Interviewer: What is the target, and where is its site?

Designer: It is a bacterial protein containing a peptidase S9 prolyl oligopeptidase catalytic domain. The site is largely helical and hydrophobic, with charged residues alongside. Every structure and binding outcome here is computed, not measured.

Interviewer: The target sequence is: MVANSAKPPTRSGAALLSTRTSSRARNIFSLCPSSTPGKLDYGGGFLTALGLARNSDLFAAGVDYHGVHDWSAFLPQWDNNTKPGAPDLAEAHKLAWESSPDASVDKWKSPVLLIHGDDDRNVPFSQTVDLVQRLRENHVHMEEMIFPDEIHGFLMWRSWIKAYGATADFFDRILAQRSK

The starting 63-residue minibinder, our first reference, is: PSIIFRFIELISLGLVDIDNPENVSFLRFLVKLMKEWGEDYDERFEEMSEEEIERRYEEFLEQ

Modelled complex:
Amino acid sequence: MVANSAKPPTRSGAALLSTRTSSRARNIFSLCPSSTPGKLDYGGGFLTALGLARNSDLFAAGVDYHGVHDWSAFLPQWDNNTKPGAPDLAEAHKLAWESSPDASVDKWKSPVLLIHGDDDRNVPFSQTVDLVQRLRENHVHMEEMIFPDEIHGFLMWRSWIKAYGATADFFDRILAQRSK
Amino acid sequence: PSIIFRFIELISLGLVDIDNPENVSFLRFLVKLMKEWGEDYDERFEEMSEEEIERRYEEFLEQ
């Protein structure tokens, strides 16, 4: 199949879900604009972390699956492949940092569950190690579930069951805390 | 991908409004089915109609 021919990959099951379970899904769609970039769709982890960092007033909690937290870490060519002092380099680094959840951790209030495989080669596990450190320094309630030897898309079906179960358990605990 | 996995994906992305307990209840229902089906859960979800999912969810709520 020719990728990117005429069939849009953005015709998502999210739209189908809203048709059949509209009350449960409608609020989700209002928080996730339809124009989310395709291959630069950073996944829910980045969006979750960004939402909690910038808008804890809108999000009571979140579960962050292997998110990107500092985009500047993905530009190693700035140290080697671009000349120091180039005007565009400094602006690119600043934009990458300012666009990252890490840049707003001082505003982050809501609790988070962080889930990451420690052999992830798409979003390095160091992204979550760094965020844990920042959240601890800011006294944010955070929990971790690290999957040894798992990669970005978990290889073991049991790992998905464990992660989704932990997600439900986490939200149940948060809901119980908020009702008191 | 089935509608069920899209819902799980949205929940897993943390974009779900957890002040609505129905969203967490539905996630727990889906996890319960995944545990019952084990390795075959992807195939089983693909085989189920939305009507059958809704019927089983109503039974889940009565427990």

True or false: E22D with F26E costs some binding.

Designer: False; predicted binding is retained, and the reference stays. Neither original residue has a steady partner. Now Asp22 grazes target Arg11 and Glu26 meets target Leu16, while binder Leu10 leaves target Ile28.

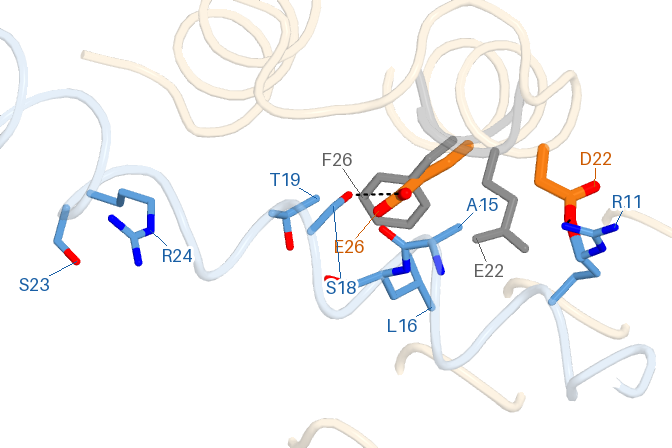
E22D and F26E, with old side chains gray, new ones orange, and target residues including Arg11 and Leu16 blue. Throughout, dashed lines are the polar contacts of just the one model drawn; the description keeps to bonds found in a majority of the models.

Interviewer: E39K with E51D: good idea or bad?

Designer: Neither; modelled binding holds steady, so neither is kept. Binder position 39 loosens against target Trp157 and position 51 stays free, while new packing on target Gly44 and Phe171 may compensate.

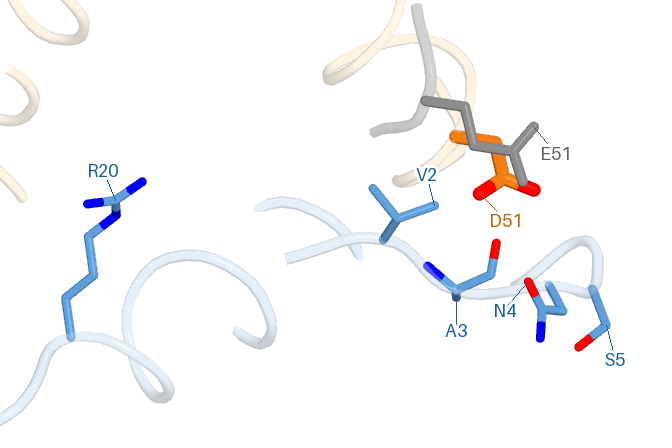
E51D, shown with target Val2, Ala3 and Arg20.

Interviewer: Is the M34D, E39N variant stronger than the reference?

Designer: No, it is predicted to be far weaker, with no reliable placement. In the reference, Met34 rests on target Ile161 and Tyr164, and Glu39 on target Trp157. Burying aspartate there is probably costly, though either substitution could contribute.

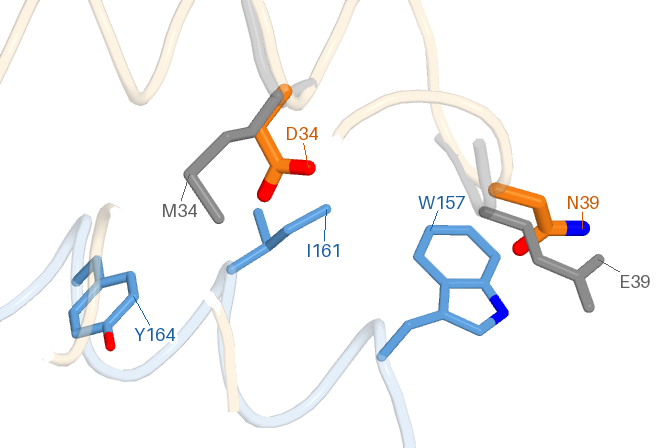
M34D and E39N overlaid on the earlier pose, with target Trp157, Ile161 and Tyr164.

Interviewer: Tell me plainly whether L15M with Y57M helps or harms.

Designer: Neither, by prediction, so the reference stands. The binder's loop position 15 trades glancing contacts for packing on target Ala25 and Phe29, but its Leu10 loses target Ile28. Position 57 stays unengaged.

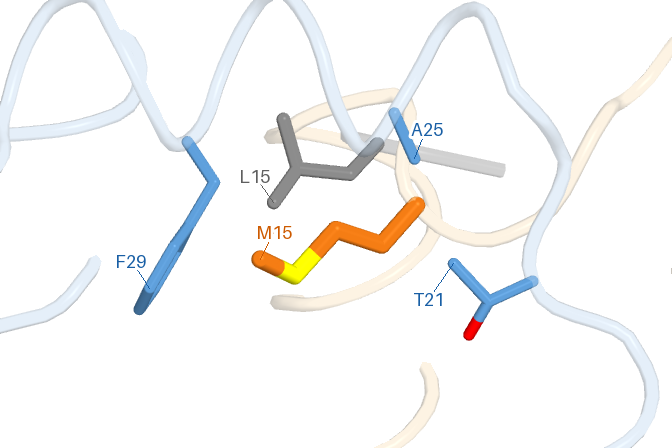
L15M, shown with target Ala25 and Phe29.

Interviewer: What is the binding consequence of E54L?

Designer: None, as computed, and it is not kept. Glu54, in the binder's fourth helix, only brushes target Arg20, and leucine finds no steady partner.

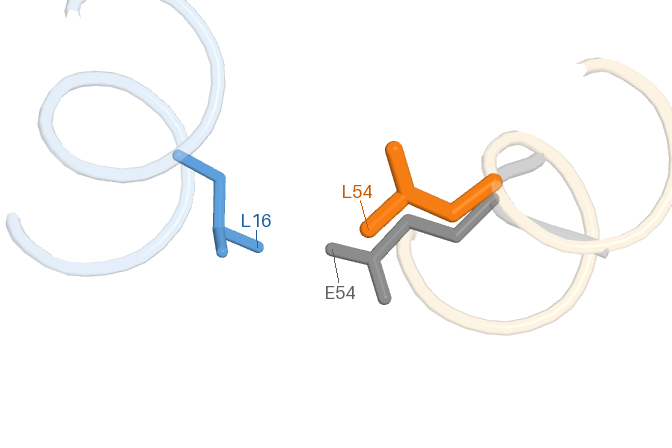
E54L, shown with target Leu16.

Interviewer: True or false: L10Y with E22Y costs binding.

Designer: False; predicted binding is level, and the reference remains. Binder position 10 moves from target Ile28 to Leu17, and Tyr22 reaches target Phe171. Extra contact need not mean extra affinity.

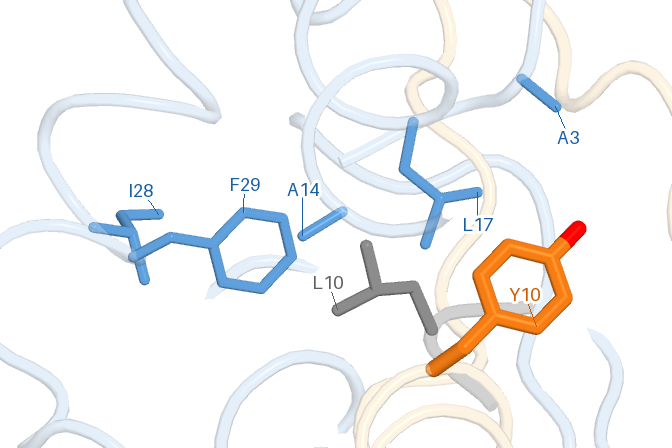
L10Y, shown with target Leu17, Ile28 and Phe29.

Interviewer: I18M with D19S: good idea or bad?

Designer: Good; predicted affinity rises, making this the reference. In the binder's loop, Met18 keeps target Phe171 but drops Ile174, and Ser19 exchanges a salt bridge to target Arg178 for a light touch on Leu175. The pose shifts, and these contacts don't explain the gain.

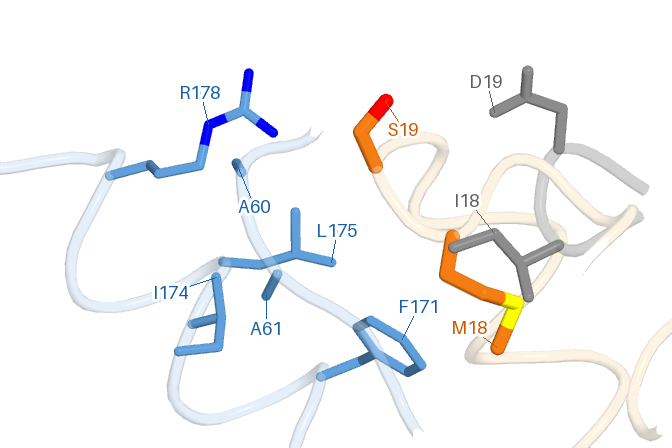
I18M and D19S, shown with target Phe171, Ile174, Leu175 and Arg178.

Interviewer: Is the S12E variant stronger than that reference?

Designer: Yes, stronger in the prediction, and it is carried forward. Ser12, in the binder's first helix, only skims the surface. Glu12 lies against target Tyr65, Trp160 and Tyr164, hydrogen bonding to Tyr164. Its extra length plausibly supplies both packing and reach.

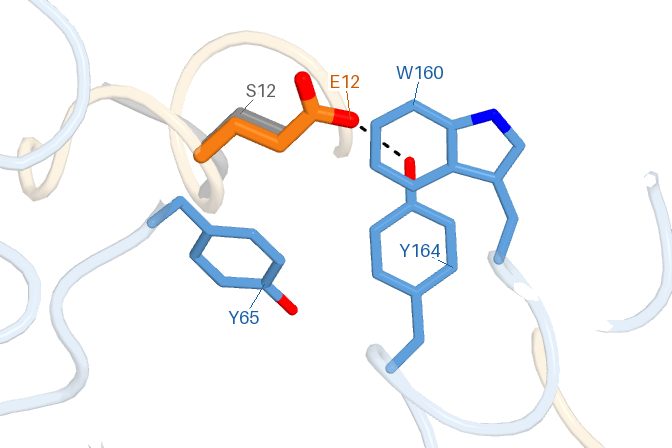
S12E, shown with target Tyr65, Trp160 and Tyr164.

Interviewer: Does I11R with V31I help or harm?

Designer: It harms predicted binding greatly and is dropped. Binder position 11 loses its light contact with target Tyr65 and Thr167, and position 31 keeps target Tyr164 but loses Gly165. Added charge or bulk may force the different pose that results.

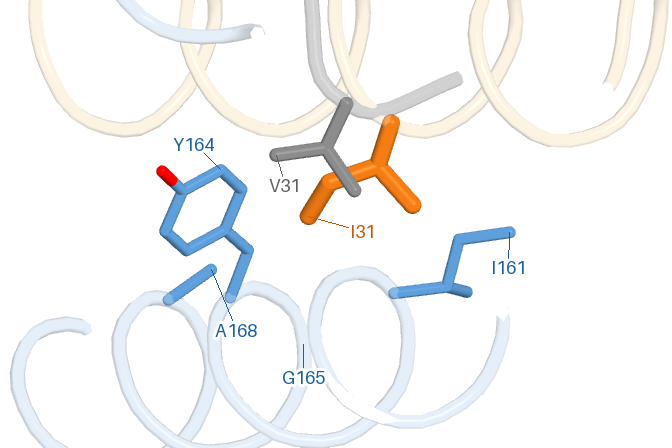
V31I, shown with target Tyr164 and Gly165.

Interviewer: A verdict on the consequence of R6I?

Designer: Decline, as modelled, so Arg6 stays. It has no steady contact, whereas isoleucine settles on target Phe29 in a different pose. A new hydrophobic patch may encourage a poorer arrangement.

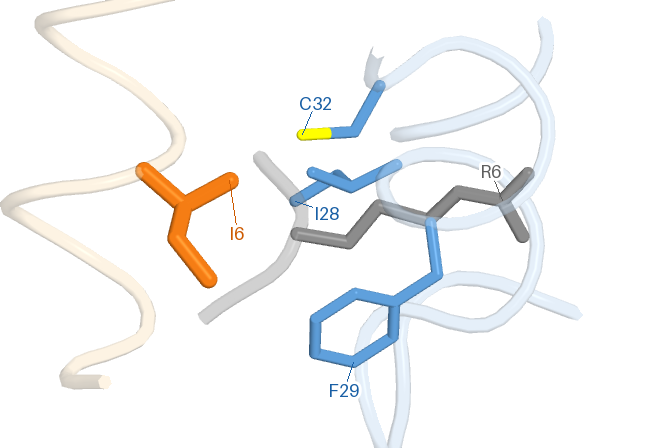
R6I, shown with target Ile28, Phe29 and Cys32.

Interviewer: True or false: L27A with K35Q costs binding.

Designer: True; the predicted loss is large, and both are discarded. In the binder's second helix, Leu27 covers target Tyr164, Thr167 and Ala168, and Lys35 meets target Ile161. The variant has no dependable pose. Alanine may leave a gap, but its effect isn't isolated.

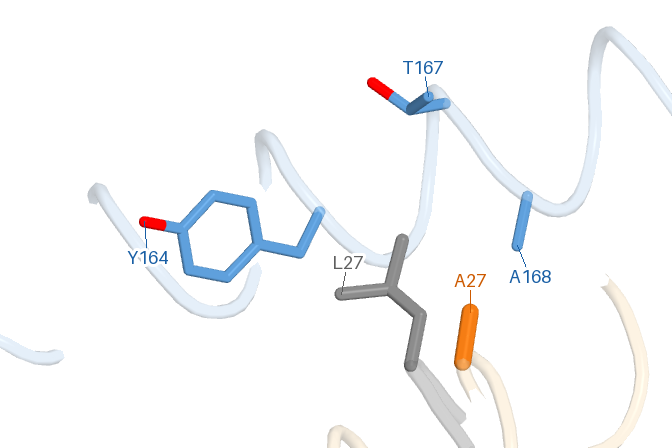
L27A, shown with target Tyr164, Thr167 and Ala168.

Interviewer: And I11D, good idea or bad?

Designer: Bad; computed binding drops sharply, so Ile11 stays. The binder repositions, with Asp11 grazing target Leu31 instead of Tyr65 and Thr167. Together with the arginine variant, this suggests the position tolerates charge poorly, despite its light contacts.

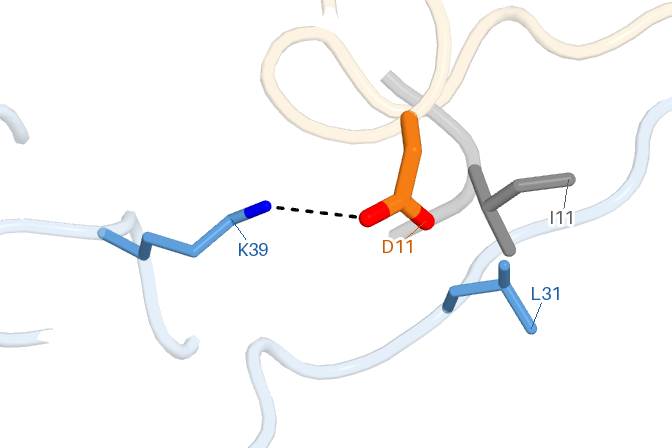
I11D, shown with target Leu31 and Lys39.

Interviewer: Is the S2P, K35E variant stronger than the reference?

Designer: Yes, it is predicted stronger and becomes the reference. Binder position 2 remains free and position 35 remains on target Ile161, which binder Tyr41 now joins. Other packing is lost, so the cause is unclear, and neither substitution earns sole credit.

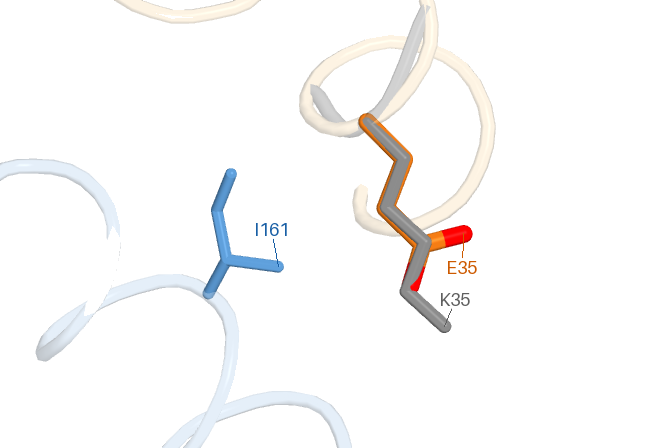
K35E, shown with target Ile161.

Interviewer: Plainly, does R28K with E58S help or harm?

Designer: It harms severely in the prediction and is set aside. Binder Arg28 forms salt bridges with target Asp169 and Asp172; lysine loses Asp169, and the pose changes. Position 58 has no steady contact either way, so losing arginine's broad charged group is the likelier cause.

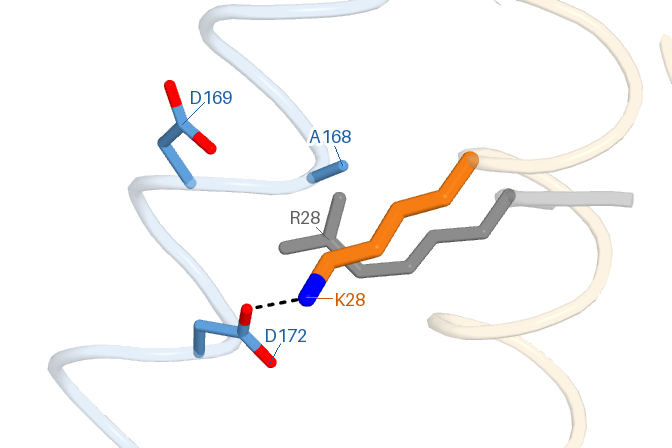
R28K, shown with target Ala168, Asp169 and Asp172.

Interviewer: Describe E35H with Y41Q.

Designer: Decline, predicted to be steep, so the reference holds. Binder Glu35 sits on target Ile161, and Tyr41 on target Trp157 and Ile161. Their replacements hardly reach that patch, suggesting that lost packing matters.

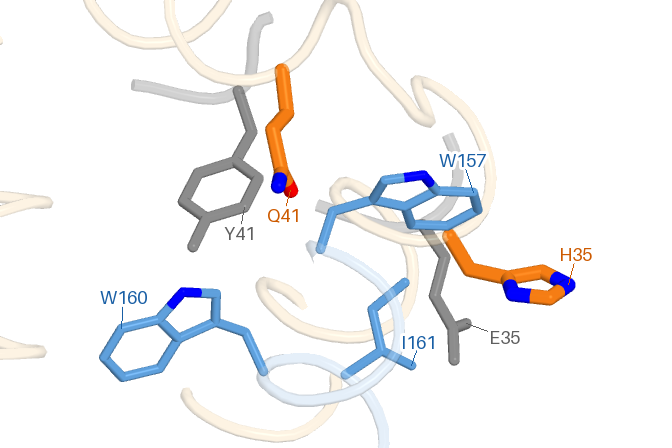
E35H and Y41Q, shown with target Trp157, Trp160 and Ile161.

Interviewer: True or false: E9K costs binding.

Designer: True, heavily as computed, so Glu9 stays. It has no steady partner, while lysine brushes target Leu40 and binder Tyr41 slips off target Ile161. The charge reversal may matter, but the contacts don't explain so large a loss.

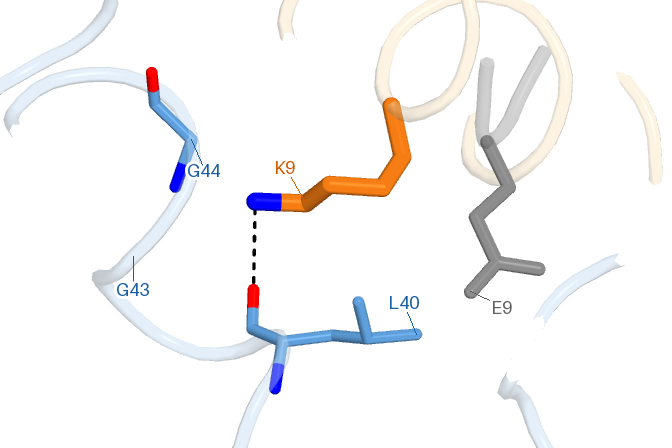
E9K, shown with target Leu40, Gly43 and Gly44.

Interviewer: Good idea or bad: I3L with S19P?

Designer: Bad; expected binding drops, and neither is kept. Binder position 3 moves from target Phe29 to Ile28, and position 19 from target Val2 to Ala61, Phe171, Ile174 and Leu175. Meanwhile binder Glu12 loses target Tyr65, Trp160 and its hydrogen bond to Tyr164, which may outweigh the new packing.

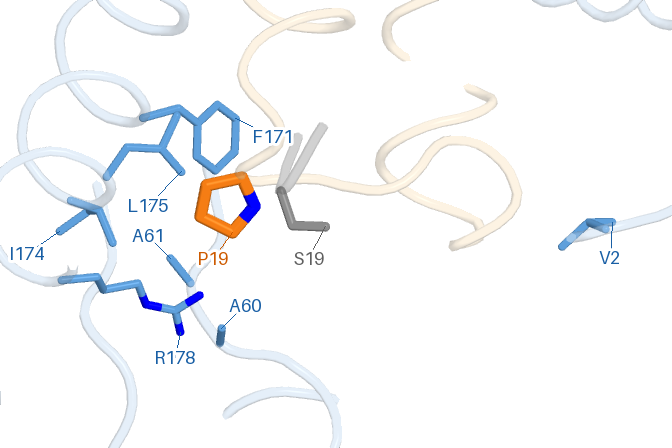
S19P, shown with target Val2, Ala61, Phe171, Ile174 and Leu175.

Interviewer: Is the E12S variant stronger than the reference?

Designer: No, far weaker by prediction, so Glu12 stays. Serine merely grazes target Gly44, giving up the aromatic packing and the hydrogen bond to target Tyr164. This reversal supports the earlier case for glutamate.

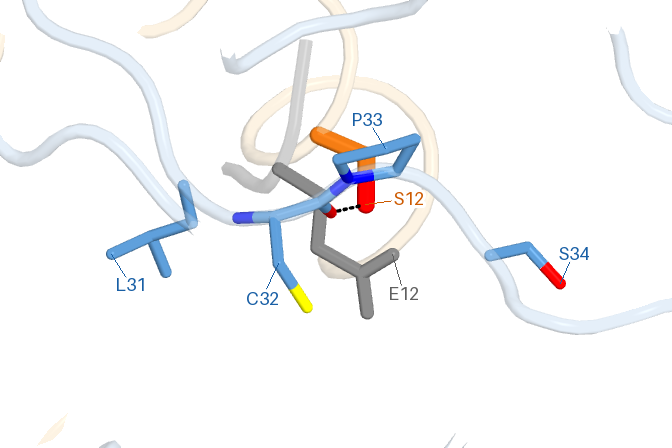
E12S, shown with target Leu31, Cys32, Pro33 and Ser34.

Interviewer: Which design is best overall?

Designer: The one carrying S2P, S12E, I18M, D19S and K35E. It is predicted to bind far better than the start, with a confidently modelled interface.

Its sequence is: PPIIFRFIELIELGLVDMSNPENVSFLRFLVKLMEEWGEDYDERFEEMSEEEIERRYEEFLEQ

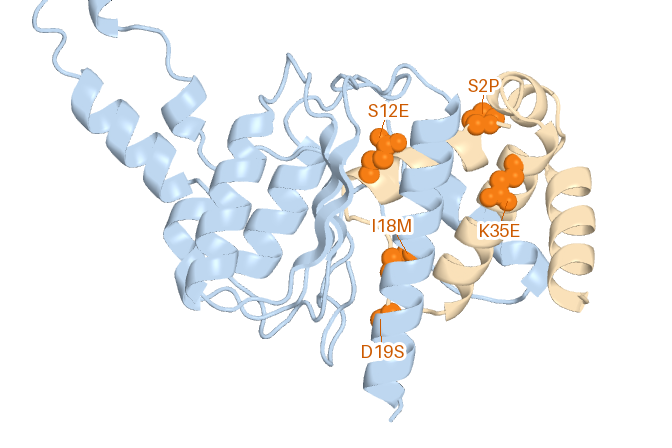
The final complex, with the target pale blue, the binder pale orange and substituted side chains as orange spheres.

Interviewer: What does this target want from a binder?

Designer: The predictions most clearly favor glutamate at binder position 12, reaching target Tyr65, Trp160 and Tyr164. With less certainty, because those substitutions come in pairs, they favor hydrophobic Leu27, Val31 and Met34 along the target helix from Ile161 to Ala168, Arg28 facing target Asp169 and Asp172, and Glu35 and aromatic Tyr41 at the target's Trp157 and Ile161 patch. The favored binder loop places Met18 on target Phe171, with small, polar Ser19 beside it.

They disfavor charge at binder position 11, lysine at 9 and isoleucine at 6, even though the original residues make little contact when replaced. They also suggest avoiding shrunken or charged replacements on the second helix's hydrophobic face, and new packing that pulls Glu12 from its aromatic partners.